Engineer: What surface does the binder cover on this target, the AraC-like ligand binding domain from Sphingobacterium thalpophilum?

Target: MSAATFFEMKTLIQKIHVEEHCSFACRRYSTPNFETAWHRHPECELIVMTEGNGTALIGDYIGDYQKGDVFFLGSNLPHWFRKSRHDAVGSAIVVHFLKDFWGADLLALPEMHTIATLVKNDNVGIRLHGQLAQEISRLVRRIENAEGVARLMQLLKYSTPQKLDNCVNV

Starting binder: MLSDKQAAILVLAMGQHFLENGYDEDDEEDMKILNSVLEKLSSSKNPKKLKKMFMALVKAIESKKDEEKIEKLFKEVDEFAEEAQ

Computed backbone of the complex, before any changes:
Amino acid sequence: MSAATFFEMKTLIQKIHVEEHCSFACRRYSTPNFETAWHRHPECELIVMTEGNGTALIGDYIGDYQKGDVFFLGSNLPHWFRKSRHDAVGSAIVVHFLKDFWGADLLALPEMHTIATLVKNDNVGIRLHGQLAQEISRLVRRIENAEGVARLMQLLKYSTPQKLDNCVNV
Amino acid sequence: MLSDKQAAILVLAMGQHFLENGYDEDDEEDMKILNSVLEKLSSSKNPKKLKKMFMALVKAIESKKDEEKIEKLFKEVDEFAEEAQ
């Protein structure tokens, strides 16, 4: 085969695996060399940094992250998380769901206004702080340990917070 | 204000972007991305050095220089990022 063409070098898009009987993905990563590389995907991403510190590049935003930080990334927003070196394990729990996962009828309910606004905007990157980040972190850990409808309801609980304040500008 | 580490990581990420998607100086979108990166690097601690490293990488990618040279340039930036405070 000749050298790859320019277009064949374009696989910035990460394929997200969803188990056959699940409607969204939740996966824990834990490695000494935690790094996501620069990528994007159609799924929205909710990521909880459970160990380690490093640098976050999200769209045109760049800054540091630390253990306990929580980010929400809109559909197709490019991002890179890279852990600082030197013996630290980097760990995160990452939830991926398509923005139309909720369905139009559910998103139209008044109670869903906050999440509907959030997933509607493809350029949204949000960094959660303080108690809200802790609450979302607990919800994500429950998703990790839940099955069936209970698992789905944990993600739905994320959609109810009215406390989303500061976002990462993109 | 970007730290040297943050700026180097920006160079790595956007270098990877152009490596995977190509860079053409006549493409308006490529030029917008390039100029956005240069503007952010101008607000860094060592803007001339970081811009020089970034432009060397972009030009190597545009000219389709051999893979060894491109890899060497990425390694140089990566080492700078690791040594930066």

Analyst: The binder's first helix lies across strands and loops bearing the target's Trp38, Leu57, Ile62 and Trp80, while its fourth meets target Arg82 and Arg85. All structures and outcomes here are computed predictions, not measurements.

Engineer: Binder Glu82 forms salt bridges with those arginines. What's E82R likely to do to binding?

Analyst: Likely diminish it. No reliable pose emerges; another bulky arginine may fit poorly beside the target's pair.

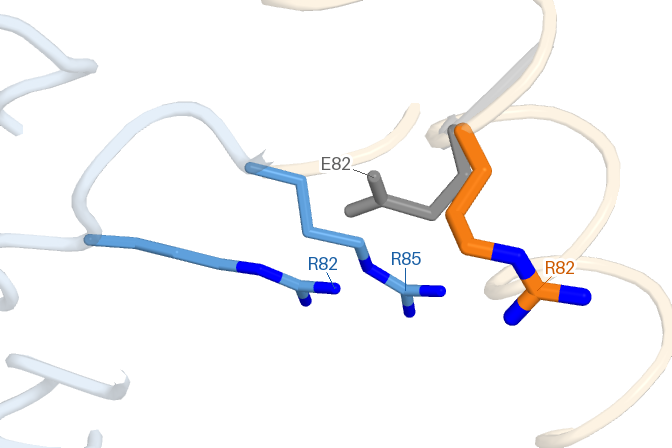
E82R overlaid on the earlier pose near target Arg82 and Arg85, with old side chains gray, new ones orange and target residues blue. The close-ups each come from a single predicted structure, whose polar contacts are dashed; the discussion ignores those that don't recur across predictions.

Engineer: Binder Leu12 rests on target Trp80, and binder Met14 on target Trp38. How do L12Q and M14Y affect the thermodynamic favourability of binding?

Analyst: It's predicted to be about unaffected. Both contacts persist. The glutamine also touches target Met9 and hydrogen-bonds to target Arg82, and the tyrosine bonds to target Gly59's backbone. Polar contacts lost elsewhere may offset this.

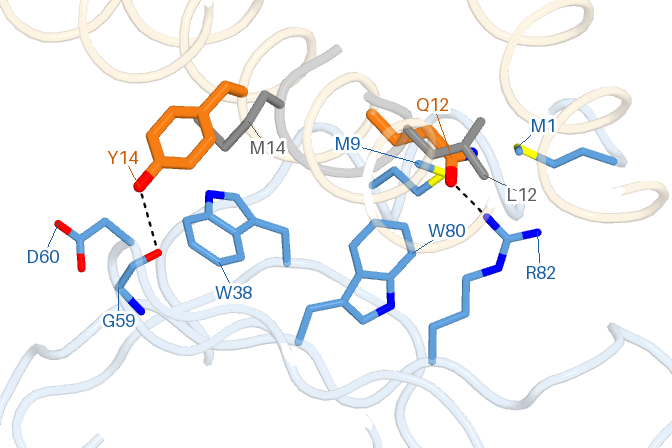
L12Q and M14Y with target Met9, Trp38, Gly59, Trp80 and Arg82.

Engineer: Binder Leu10 lies against target Leu57, and binder Gln16 hydrogen-bonds to target Trp38's backbone. Is binding gained or reduced with L10D and Q16M?

Analyst: Greatly reduced, in the prediction, with no dependable pose. Aspartate probably suits that greasy patch badly, and methionine cannot make the bond, but their effects aren't separated.

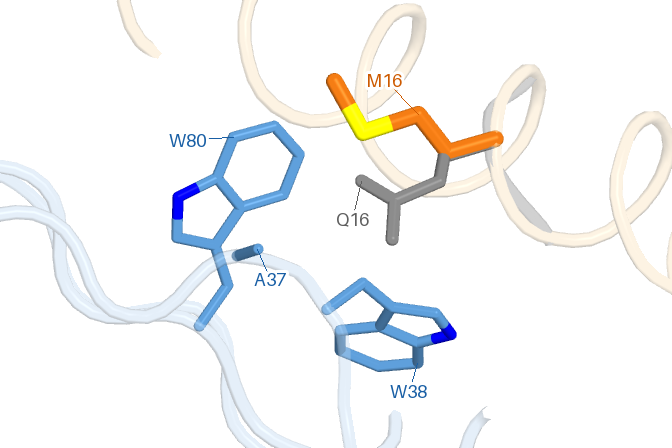
Q16M overlaid on the earlier pose near target Ala37, Trp38 and Trp80.

Engineer: Back to binder Glu82 and its salt bridges. Does E82K sacrifice binding strength?

Analyst: No, predicted strength is roughly preserved. The pose differs and the lysine has no lasting target contact, so positive charge alone seems not to explain arginine's result.

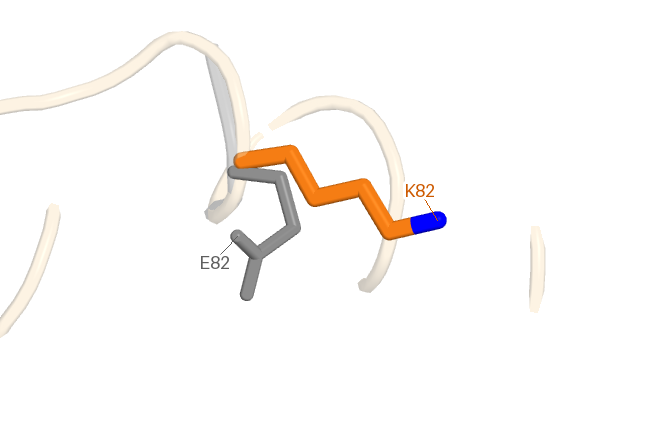
E82K, with the old binder overlaid on the new pose.

Engineer: Binder Ala13 nestles against target Trp38 and Trp80. Does the A13P variant bind less well than the reference, our best design so far?

Analyst: No, about as well in the model. The pose shifts, and proline touches both tryptophans plus target Leu57. That may balance contacts lost by binder Leu12 and Gln16.

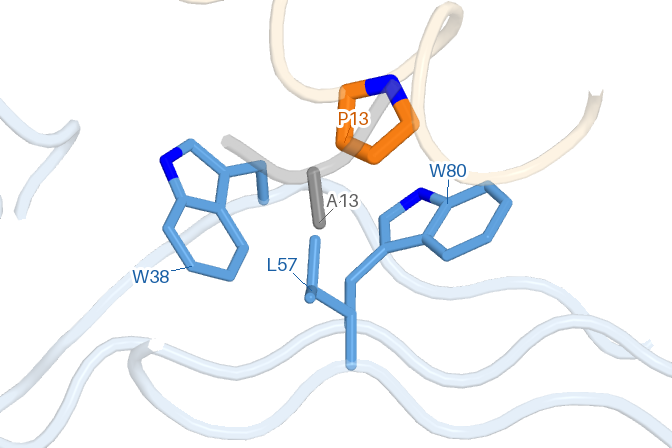
A13P with target Trp38, Leu57 and Trp80.

Engineer: Binder Gln6 touches target Ile62 and hydrogen-bonds to target Asp64; binder Leu19 has no stable contact. What are Q6L and L19F likely to do?

Analyst: Likely diminish binding, leaving the pose uncertain. Leucine cannot keep that hydrogen bond, though the bulkier phenylalanine could also be responsible.

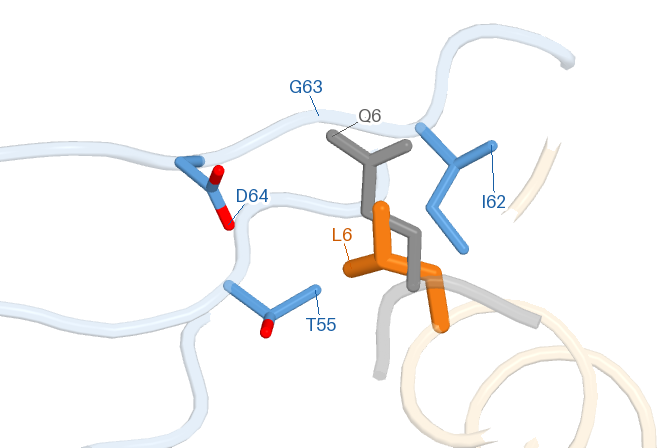
Q6L with target Thr55, Ile62, Gly63 and Asp64.

Engineer: Binder Leu10 and Leu12 cover target Leu57 and Trp80, respectively. How is thermodynamic favourability affected by L10D with L12A?

Analyst: It's predicted to fall sharply, and the pose is unresolved. Both L10D pairs fare badly, which suggests a cost to burying charge, though alanine also offers the tryptophan less surface.

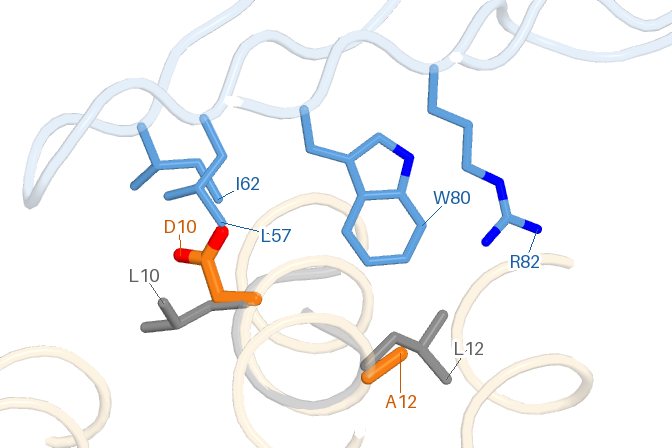
L10D and L12A overlaid on the earlier pose near target Leu57, Ile62, Trp80 and Arg82.

Engineer: Binder Leu12 sits on target Trp80, while binder His17 only grazes target Leu12 and Trp38. Is binding gained or reduced with L12E and H17E?

Analyst: Gained, by a large predicted margin, making this the reference. Binder Glu12 still lies on target Trp80, and binder Glu17 hydrogen-bonds to target Trp38 and forms a salt bridge with target Arg40. Acids plausibly suit this arginine-flanked surface, but neither edit is isolated.

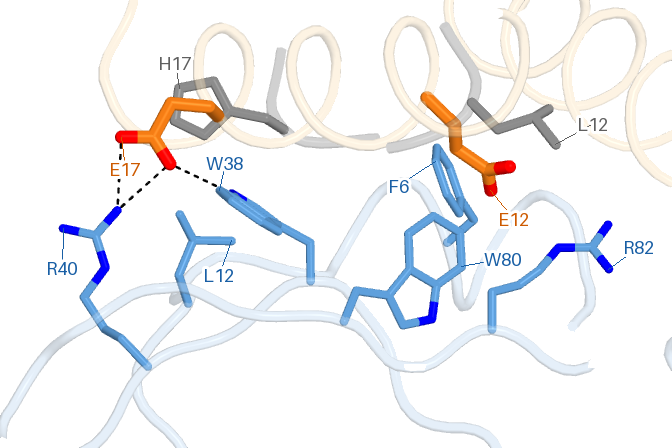
L12E and H17E with target Trp38, Arg40, Trp80 and Arg82.

Engineer: Binder Glu20 touches target Leu12; binder Leu41, in the second helix, has no regular target contact. Do E20A and L41V sacrifice strength?

Analyst: No, predicted strength improves, and both carry forward. Alanine keeps the contact and valine makes none. A small nonpolar group may suit the target's leucine better, though either edit could matter.

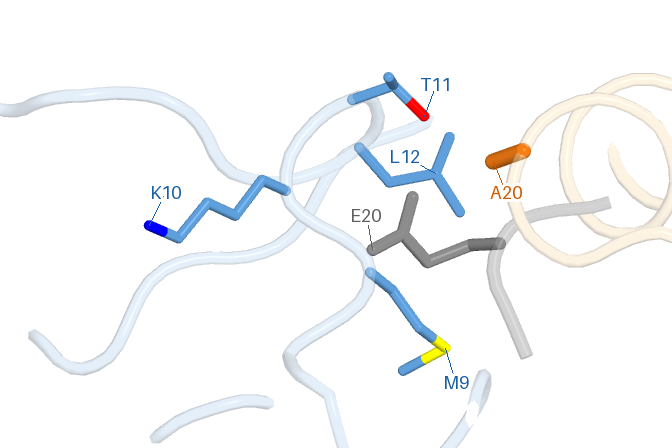
E20A with target Met9, Lys10, Thr11 and Leu12.

Engineer: Binder Ile33, also in the second helix, has no steady partner on the target. Does I33K bind less well than the reference?

Analyst: No, it's predicted to bind better and is kept. The lysine has no partner either, but binder Gln16 now meets target Met9, and binder Leu19 meets target Lys10. The effect is presumably indirect.

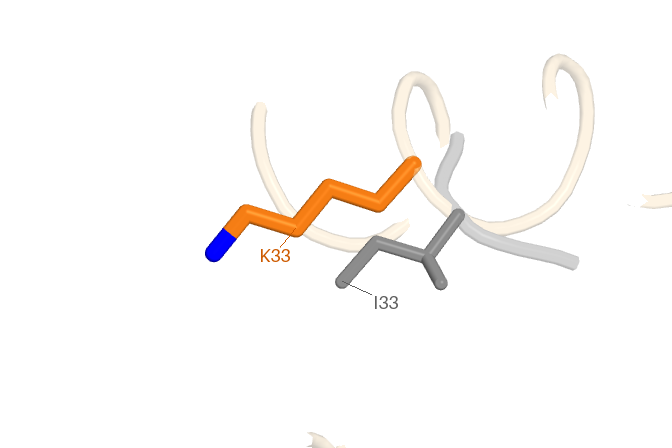
I33K, with no target residue close enough to draw.

Engineer: Binder Glu12 lies on target Trp80, and binder Glu17 holds target Trp38 and Arg40. What are E12G and E17Y likely to do?

Analyst: Likely diminish binding greatly, with no trustworthy pose. Glycine removes a side chain and may loosen the helix, while tyrosine cannot form the salt bridge. Either could contribute.

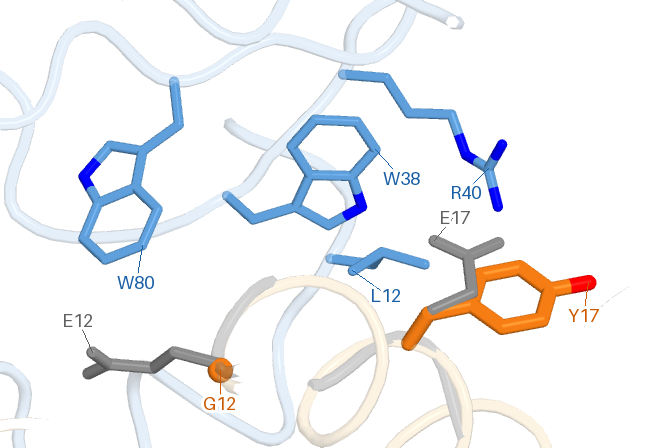
E12G and E17Y overlaid on the earlier pose near target Trp38, Arg40 and Trp80.

Engineer: Binder Leu10 now leans on target Ile62. How does L10Y affect thermodynamic favourability?

Analyst: It goes up in the prediction, so this becomes the reference. Tyrosine touches the same isoleucine, and its broad ring may cover that nonpolar surface more fully.

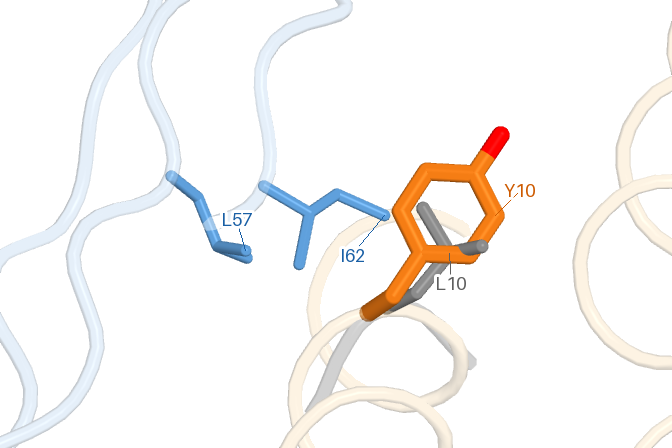
L10Y with target Leu57 and Ile62.

Engineer: Binder Glu82 now pairs with target Arg82 and touches target Arg85 and His86, but sits near the like-charged target Asp87. Is binding gained or reduced with E82Y?

Analyst: Neither; it's predicted to be about unchanged. Tyrosine lies along that loop, hydrogen-bonding to target Arg82 and target Lys83's backbone, while binder Glu12 gains a salt bridge to that arginine. The exchanges seem to cancel.

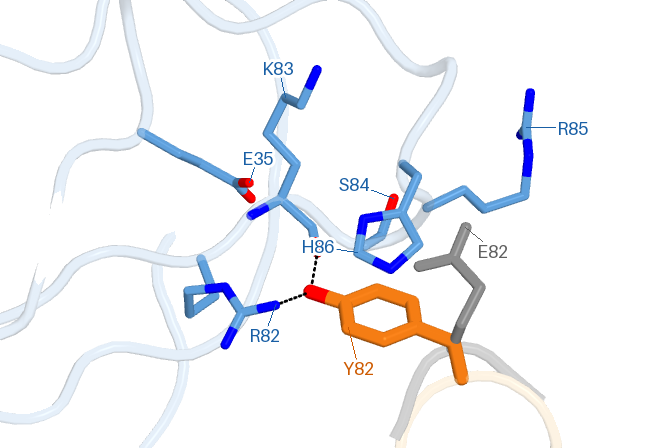
E82Y with target Arg82, Lys83, Ser84, Arg85 and His86.

Engineer: Binder Phe74, in the fourth helix, presses on target Met9. Does F74K sacrifice strength?

Analyst: No, modelled strength is about preserved. The lysine loses that contact, binder Gln16 and Leu19 lose some too, and binder Glu17 gains a hydrogen bond to target Thr11. This edge seems forgiving.

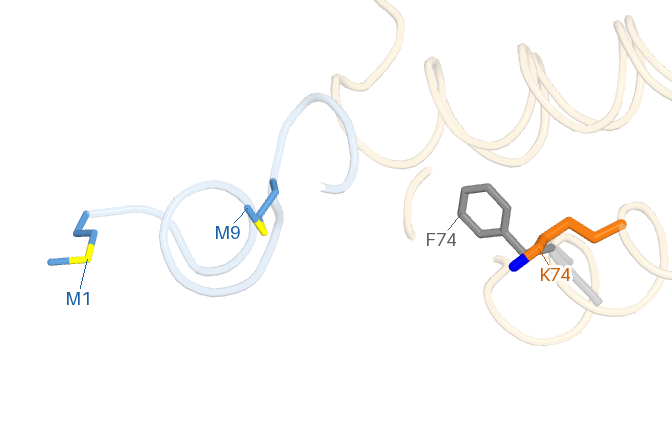
F74K with target Met1 and Met9.

Engineer: Binder Glu71 touches target Phe6. Does E71V bind less well than the reference?

Analyst: No, about as well, by prediction. Valine keeps that contact and adds target Met1, perhaps offset by binder Gln16 leaving target Met9.

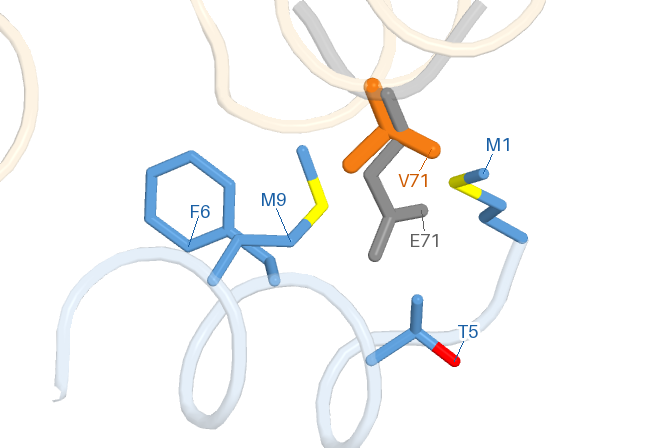
E71V with target Met1, Thr5, Phe6 and Met9.

Engineer: Binder Lys5 hydrogen-bonds to target Ser84's backbone near the like-charged target Arg82, and binder Tyr10 covers target Ile62. What are K5D and Y10K likely to do?

Analyst: Likely diminish binding severely; no convincing pose forms. Charge at binder position 10 is again suspect, though short aspartate may also miss the backbone bond.

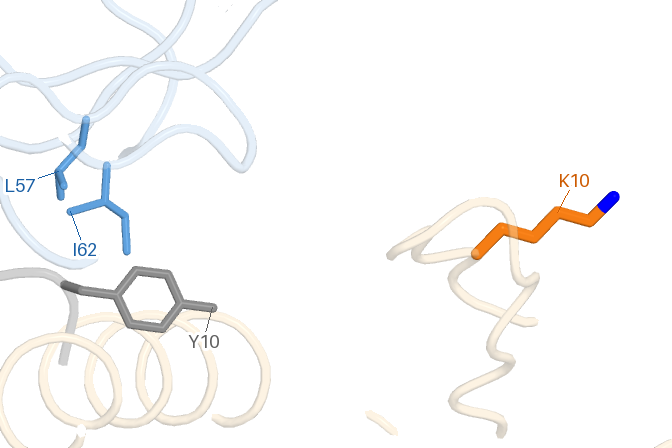
Y10K overlaid on the earlier pose near target Leu57 and Ile62.

Engineer: Which design comes out best?

Analyst: The one carrying L10Y, L12E, H17E, E20A, I33K and L41V. It's predicted to bind far better than the start, with a confidently modelled interface.

Final binder: MLSDKQAAIYVEAMGQEFLANGYDEDDEEDMKKLNSVLEKVSSSKNPKKLKKMFMALVKAIESKKDEEKIEKLFKEVDEFAEEAQ

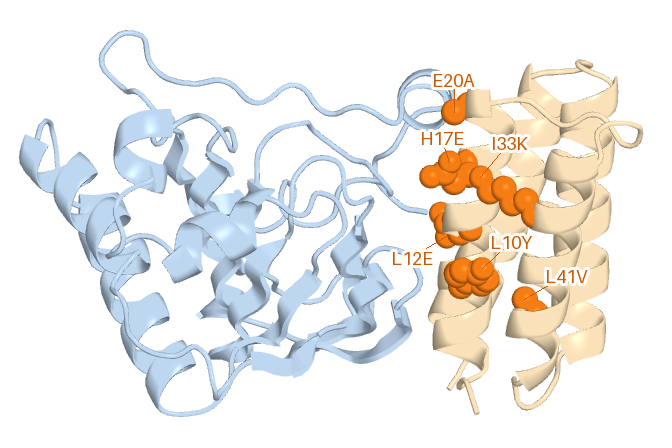
The final complex, target pale blue and binder pale orange, with changed side chains as orange spheres.

Engineer: So what does this target want?

Analyst: The predictions favor an interface carried by the binder's first helix: nonpolar Ile9, Ala13 and Met14 against the target's strands and tryptophans, an aromatic at 10 over target Ile62, and Gln6 bonding to target Asp64. They favor glutamates at binder positions 12 and 17, near the target's tryptophans and arginines, and alanine at 20 with valine at 41, each supported only as a pair. Lysine at binder position 33 seems to help indirectly, while 71, 74 and 82 tolerate some change. They disfavor arginine at binder position 82 and, judging from paired edits, charge at 10, leucine at 6 and stripping position 12 down to alanine or glycine.